# Nanobody design against a DUF3310 domain-containing protein from Hyphomicrobiales

Target sequence: MSNLRRDLMFQVFLHVNRELTDFQRAMLKKIVGPDATPETIRDAVVRIGQQIKLLSDAGWKPNREPGDQVLKPNHYDRLPMEPTYFLVESGGYHWCIENAFKYLCRFPWKNGIEDLGKSSRNLLMYQAYVAGDPSWSR

Starting nanobody, numbered sequentially along the chain: EVQLVESGGGLVQAGESLRLSCAASGSLSGVLYMGWYRQPPGKQREGVAAILSDGALLYAESVKGRFAISKANAKNTVYLQMNSLRPEDTAVYYCKVQTRSARYWGQGTQVTVSS

Predicted starting complex, target first:
Amino acid sequence: MSNLRRDLMFQVFLHVNRELTDFQRAMLKKIVGPDATPETIRDAVVRIGQQIKLLSDAGWKPNREPGDQVLKPNHYDRLPMEPTYFLVESGGYHWCIENAFKYLCRFPWKNGIEDLGKSSRNLLMYQAYVAGDPSWSR
Amino acid sequence: EVQLVESGGGLVQAGESLRLSCAASGSLSGVLYMGWYRQPPGKQREGVAAILSDGALLYAESVKGRFAISKANAKNTVYLQMNSLRPEDTAVYYCKVQTRSARYWGQGTQVTVSS
Repeated sequence: MSNLRRDLMFQVFLHVNRELTDFQRAMLKKIVGPDATPETIRDAVVRIGQQIKLLSDAGWKPNREPGDQVLKPNHYDRLPMEPTYFLVESGGYHWCIENAFKYLCRFPWKNGIEDLGKSSRNLLMYQAYVAGDPSWSR
Repeated sequence: EVQLVESGGGLVQAGESLRLSCAASGSLSGVLYMGWYRQPPGKQREGVAAILSDGALLYAESVKGRFAISKANAKNTVYLQMNSLRPEDTAVYYCKVQTRSARYWGQGTQVTVSS
């Protein structure tokens, strides 16, 4: 049986947040879904790297609205159920998984490829943590 | 602000049914979903069922086919019909309302299922 504590909240998160792309949904399932394992997380790192290369080669840019980014950040306006809310209500995720989740959710509307890189770095840190590497947080 | 009043908990035998009610009052604008969570003895709180603002119904795998969530829109009341109850369903059940900006919890109602 998968992680029942998180199952309902993840179903709600995916359902409410209709603007998540197929790539985002696939990666989120690999890192926090009921069937997530160290193996699926390793696959997510590979897939994120492939996506970075694809988007970079295409000259892709995130769709950010101009304006006052300090007073009215709008990157979460597209996701009615905020990533931070999901993570807090579900609980039990390692800090690196939580960061990777947030960056995956926001990259199309904030920092684009940079956010994908940050997501991948956090998943690599998590892999080092699971492997017992004492330098994992560096 | 939202106020939630739960009722319907109690002690029942395995295989019996209970119906929980949650009356919501106050400002209900921007609701994403309403639902039920439970906290079994000595365990973390877990989601049971949700009814989303678009009418979608979602269930934890452990209760699918046995529990049914519904809403009476005129009363802003959410129900949880719990059928074929098992001792493993013993928990404090909490009603929840999630809006875009806030979350609200009821005080909880005890459900105890004896064998």

All structures and outcomes described here were predicted computationally and may differ from real binding.

1. The binder mutation Arg103→Leu, in CDR3, matched the starting design in predicted binding. Arginine had formed a salt bridge with the target's Glu89, which leucine only grazed. The binder's Tyr59 and Gln98 also lost their hold on the target's Gln11 and Tyr85, respectively. These losses left the level outcome unexplained, and the starting design remained the running best.

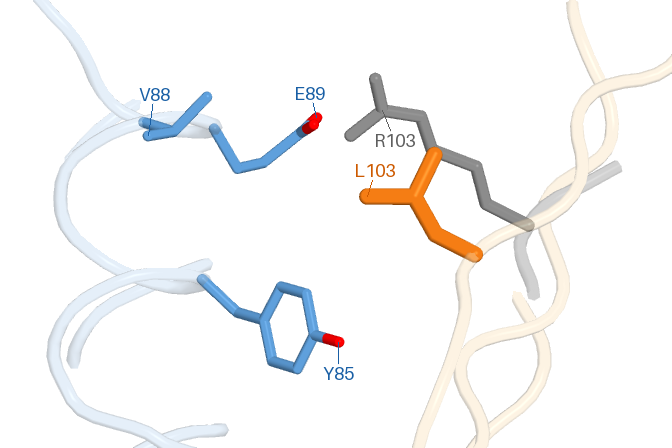
Arg103→Leu beside the target's Tyr85, Val88 and Glu89, with the old side chain in gray, the new one in orange and target residues in blue. Dashes in these pictures mark polar contacts in a single prediction; the description keeps to bonds found in a majority of the models.

2. With Arg103→Asp, predicted binding improved. Aspartate gave up the salt bridge and put a negative charge near the target's Glu89, normally a liability, but it made a hydrogen bond to the target's Tyr85. That bond may have been worth more than the exchange of charges cost. This variant became the running best.

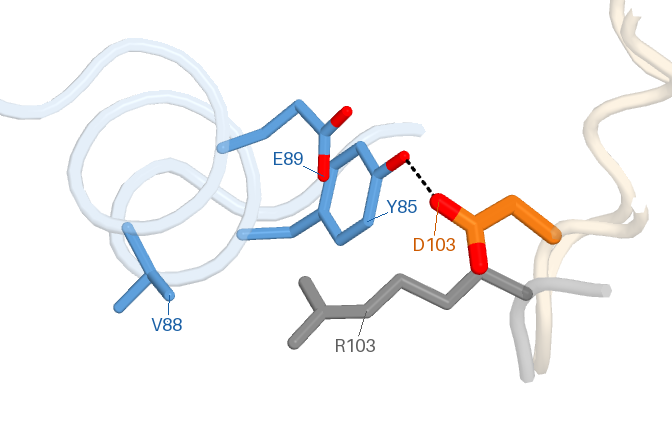
Arg103→Asp with the target's Tyr85, Val88 and Glu89.

3. Predicted binding strength for the Gln98→Lys variant, also in CDR3, was higher than for the running best. Glutamine had both hydrogen-bonded to the target's Tyr85 and rested against it, whereas lysine kept only the packing. The binder's framework residue Tyr37 also came into contact with the target's Met9. Lysine's long aliphatic stem may have suited the aromatic ring, and its charge the nearby acidic residues. The mutation was carried forward alongside Asp103.

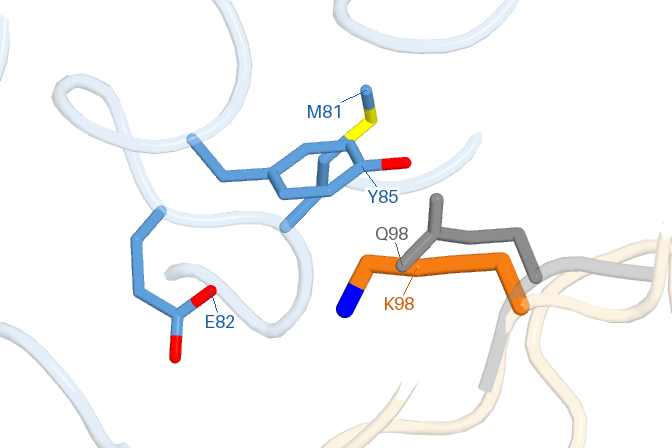
Gln98→Lys with the target's Met81, Glu82 and Tyr85.

4. When the binder underwent Leu52→Arg in CDR2, its complex was predicted to form far less readily. Leucine had nestled against His15 and Val16 on a target helix, but the arginine variant could not be placed reliably on the target. A long, charged side chain probably fitted poorly on this largely nonpolar patch. Leu52 was retained.

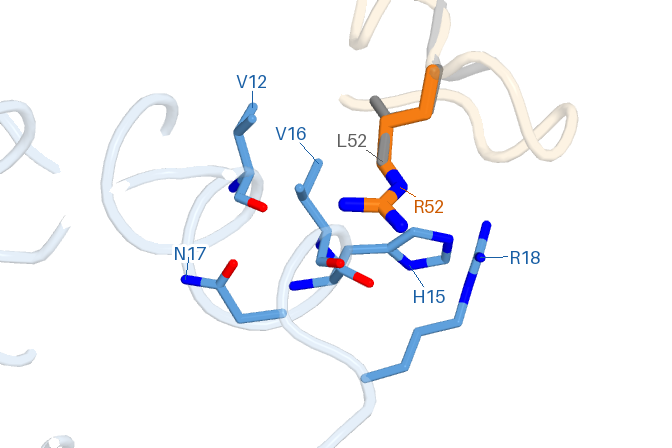
Leu52→Arg, laid onto the earlier design's pose, with the target's Val12, His15, Val16, Asn17 and Arg18.

5. The Tyr59→His variant, in CDR2, stood about level with the running best in the predictions. Both residues made a backbone hydrogen bond with the target's Gln11. A main-chain contact need not depend on the side chain, which likely explained the tolerance. The running best kept Tyr59.

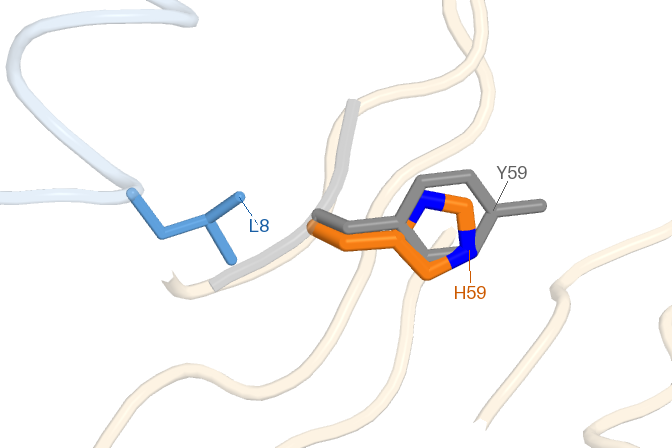
Tyr59→His with the target's Leu8.

6. With Tyr33→Leu in CDR1, predicted binding weakened sharply. Tyrosine had lain against the target's Val12, and without it no dependable binding arrangement emerged. Leucine is hydrophobic too, so the position seemed to need something more, perhaps the reach or flat face of the ring. The mutation was dropped.

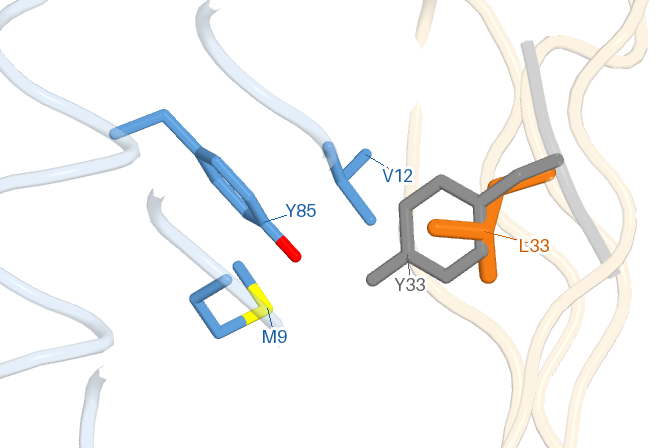
Tyr33→Leu, laid onto the earlier design's pose, with the target's Met9, Val12 and Tyr85.

7. Computed binding strength for the Asp54→Tyr variant, in CDR2, was far lower than for the running best. Aspartate had made a hydrogen bond to the target's His15 and a salt bridge with its Arg18. Tyrosine instead leaned on His15 and hydrogen-bonded to the backbone of the target's Gln11. The binder's Ala56 lost contact with His15, and its Lys96 lost a salt bridge with the target's Glu89. The bulky, neutral ring apparently removed a charge pair and disturbed the wider fit, and Asp54 stayed.

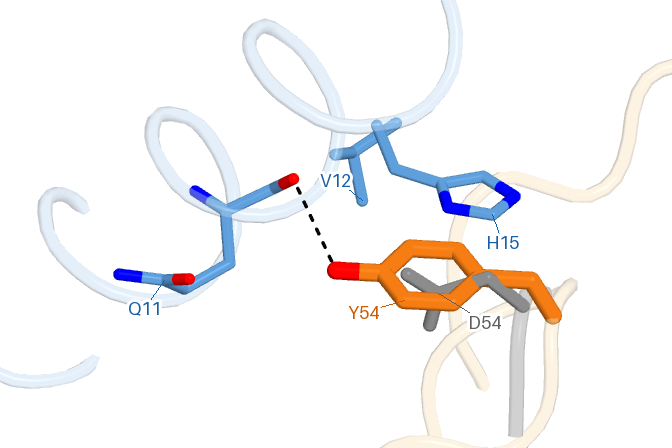
Asp54→Tyr, with the old binder laid onto the new pose, beside the target's Gln11, Val12 and His15.

8. Once the binder carried Asp103→Leu, the complex was expected to form much less readily. Aspartate had hydrogen-bonded to the target's Tyr85 and packed against it, while leucine only brushed Tyr85 and Glu89. Removing the like charge near Glu89 thus did not compensate, which suggested that the hold on Tyr85 mattered more. Leucine had been neutral in the first variant, but there it replaced arginine in an earlier design. Asp103 was kept.

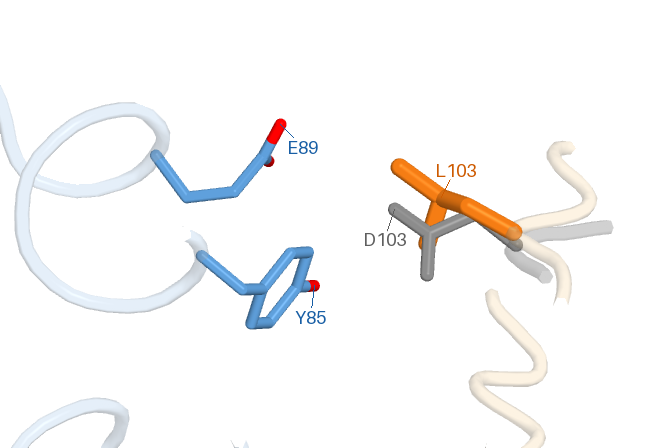
Asp103→Leu with the target's Tyr85 and Glu89.

9. The pair Leu58→Ile in CDR2 and Arg100→Phe in CDR3 underperformed the running best in predicted binding. Isoleucine kept leucine's contacts with the target's Gln11 and Val12 and also reached its Leu8 and His15. Phenylalanine stayed against the target's Pro80 but could not make arginine's hydrogen bond to the backbone of the target's Asp77. The broader packing did not yield a better design, although the decline could not be assigned to either mutation. Neither was kept.

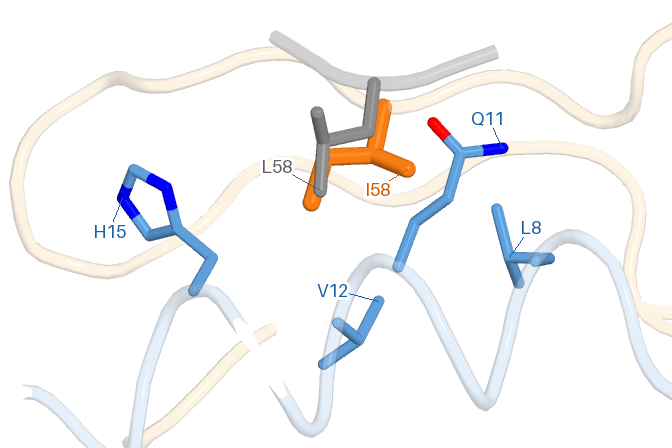
Leu58→Ile with the target's Leu8, Gln11, Val12 and His15.

10. With Lys98→Ile, modelled binding weakened greatly. Lysine had lain along the target's Tyr85, whereas the isoleucine variant found no convincing position on the target. Both glutamine and lysine had been accommodated here, so a flexible side chain with a polar tip probably suited the site better than a short, β-branched one. Lys98 remained.

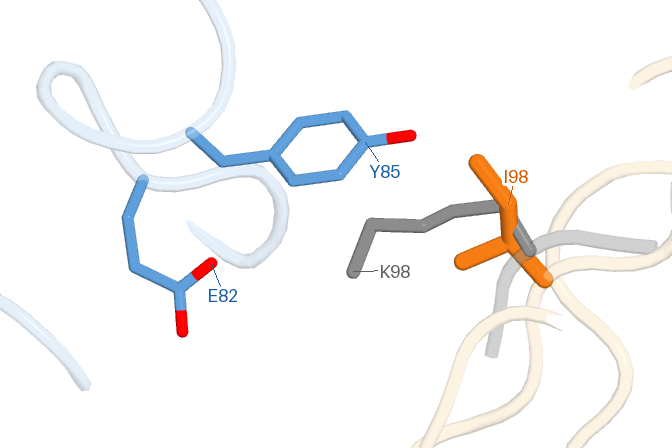
Lys98→Ile, laid onto the earlier design's pose, with the target's Glu82 and Tyr85.

11. Predicted binding strength for the Arg100→Ile variant fell far below that of the running best. Arginine had engaged a target loop by packing on Pro80 and bonding to the Asp77 backbone, but isoleucine made no lasting contact with the target. Since phenylalanine had still reached Pro80, isoleucine may have lacked the length or flat surface to do so. The variant was discarded.

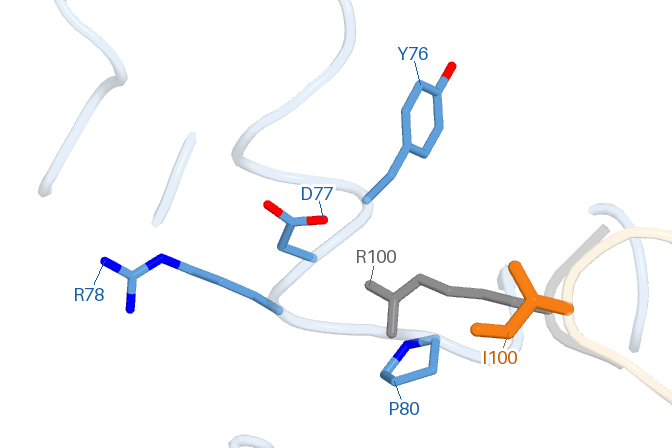
Arg100→Ile with the target's Tyr76, Asp77, Arg78 and Pro80.

12. When the binder took Leu58→Ile together with Asp103→Arg, the complex was predicted to form less readily. Isoleucine again spread over the target's Leu8, Gln11, Val12 and His15. Arginine restored the salt bridge with the target's Glu89 and touched Tyr85, but aspartate's hydrogen bond to Tyr85 was gone, as was the backbone bond between the binder's Tyr59 and the target's Gln11. The result agreed with the earlier preference for aspartate at 103, though Ile58 might also have contributed. The running best was unchanged.

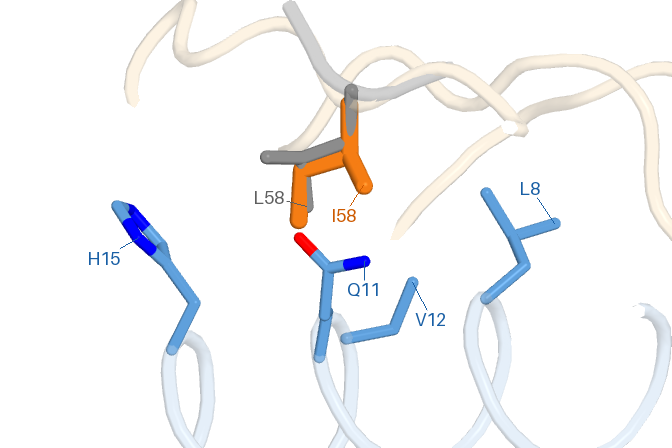
Leu58→Ile, from the variant that also carried Asp103→Arg, with the target's Leu8, Gln11, Val12 and His15.

13. The combination of Leu32→Met in CDR1 and Arg100→Tyr outperformed the running best in the predictions. Methionine touched the same target residues as leucine: Val16, Pro80 and Met81. Tyrosine kept the contact with Pro80 without the bond to the Asp77 backbone. The binder's Lys98 gained contact with Met81, while its Leu52 lost contact with Val16. A flexible methionine and an aromatic ring against proline may have fitted this nonpolar patch more closely, but neither mutation was tested alone. Both entered the running best.

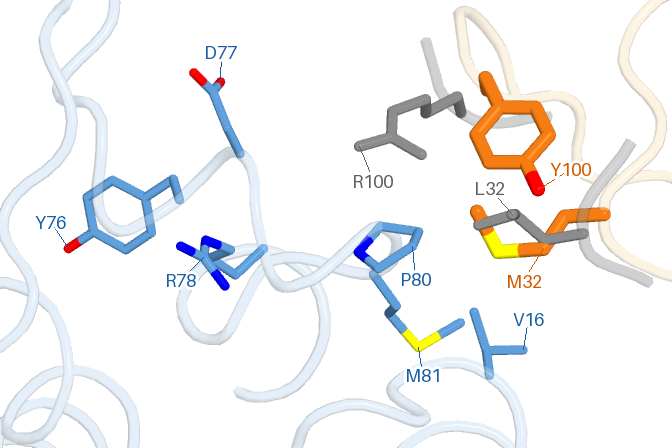
Leu32→Met and Arg100→Tyr with the target's Val16, Tyr76, Asp77, Arg78, Pro80 and Met81.

14. With Lys98→Arg and Asp103→Asn, predicted binding weakened substantially. Arginine still met the target's Tyr85 but lost lysine's contact with Met81. Asparagine preserved both the hydrogen bond and the packing with Tyr85 while removing the like charge near the target's Glu89, and the binder's Leu52 regained the target's Val16. These modest changes did not account for so large a drop, and the effects of the mutations could not be separated. Both were dropped.

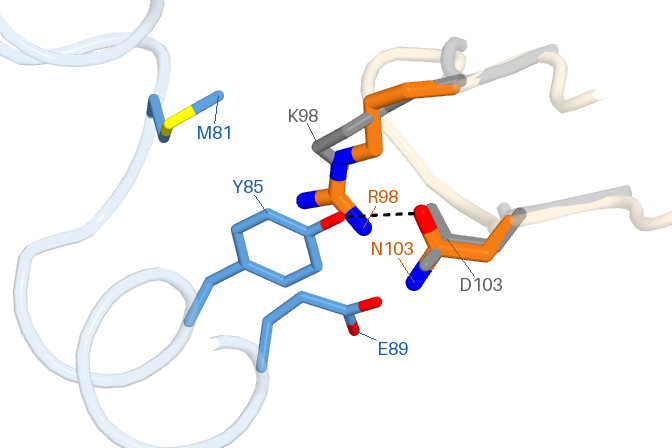
Lys98→Arg and Asp103→Asn with the target's Met81, Tyr85 and Glu89.

15. Expected binding strength for the variant with Leu52→Asn and Tyr100→Arg was far lower than for the running best. Leucine had rested on the target's His15 and tyrosine on its Pro80, but the new variant gave no trustworthy model of the complex. Arg100 had been compatible with earlier designs, and arginine at 52 had caused a similar collapse, so the loss of the nonpolar Leu52 was the likelier cause. Neither mutation was kept.

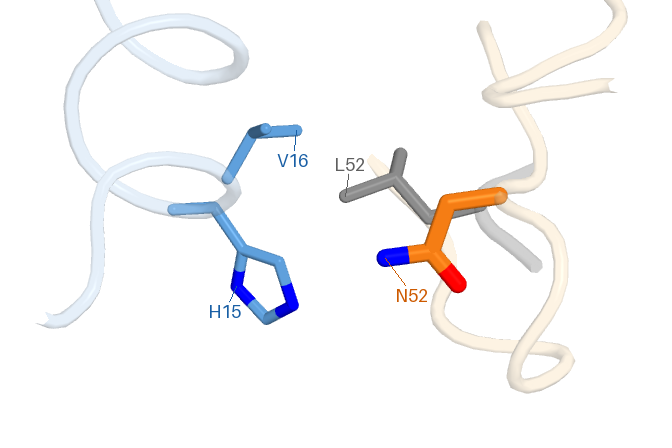
Leu52→Asn, laid onto the earlier design's pose, with the target's His15 and Val16.

The best design overall was variant 13, which carried Leu32→Met, Gln98→Lys, Arg100→Tyr and Arg103→Asp. Its interface was modelled with confidence, and its predicted binding was far better than that of the starting design.

Final sequence: EVQLVESGGGLVQAGESLRLSCAASGSLSGVMYMGWYRQPPGKQREGVAAILSDGALLYAESVKGRFAISKANAKNTVYLQMNSLRPEDTAVYYCKVKTYSADYWGQGTQVTVSS

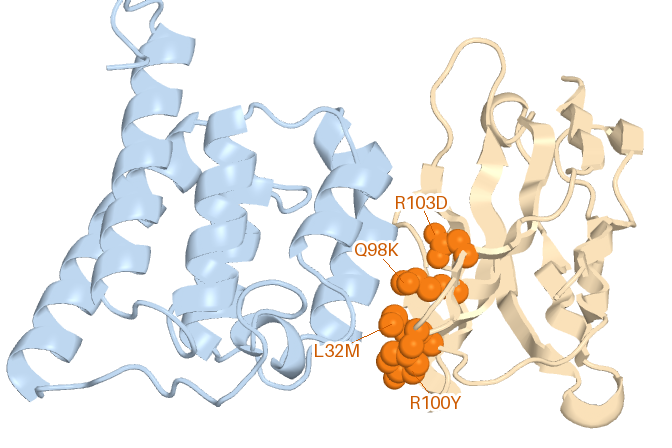
The final complex, with the target in pale blue, the binder in pale orange and the side chains that differ from the start as orange spheres.

Along the target helix bearing Val12 and His15, the predictions favored an aromatic Tyr33 and a nonpolar Leu52 on the binder, with a small, acidic Asp54 pairing with the target's His15 and Arg18. Binder Leu58 covered the target's Gln11 and Val12, and position 59 accepted tyrosine or histidine through its backbone contact. At the target's Pro80 and Met81, the favored combination was binder Met32 with Tyr100. Around the target's Tyr85, the predictions favored a long, flexible Lys98 and a hydrogen-bonding Asp103, while binder Lys96 supplied the salt bridge to the target's Glu89.

The predictions argued against charged or polar residues at binder position 52, leucine in place of Tyr33 or Asp103, a bulky ring at 54, and isoleucine at 98 or 100. Ile58, and Arg98 with Asn103, were disfavored as well, though they were seen only in paired mutations. Extra contacts or better apparent charge pairing did not by themselves ensure stronger predicted binding.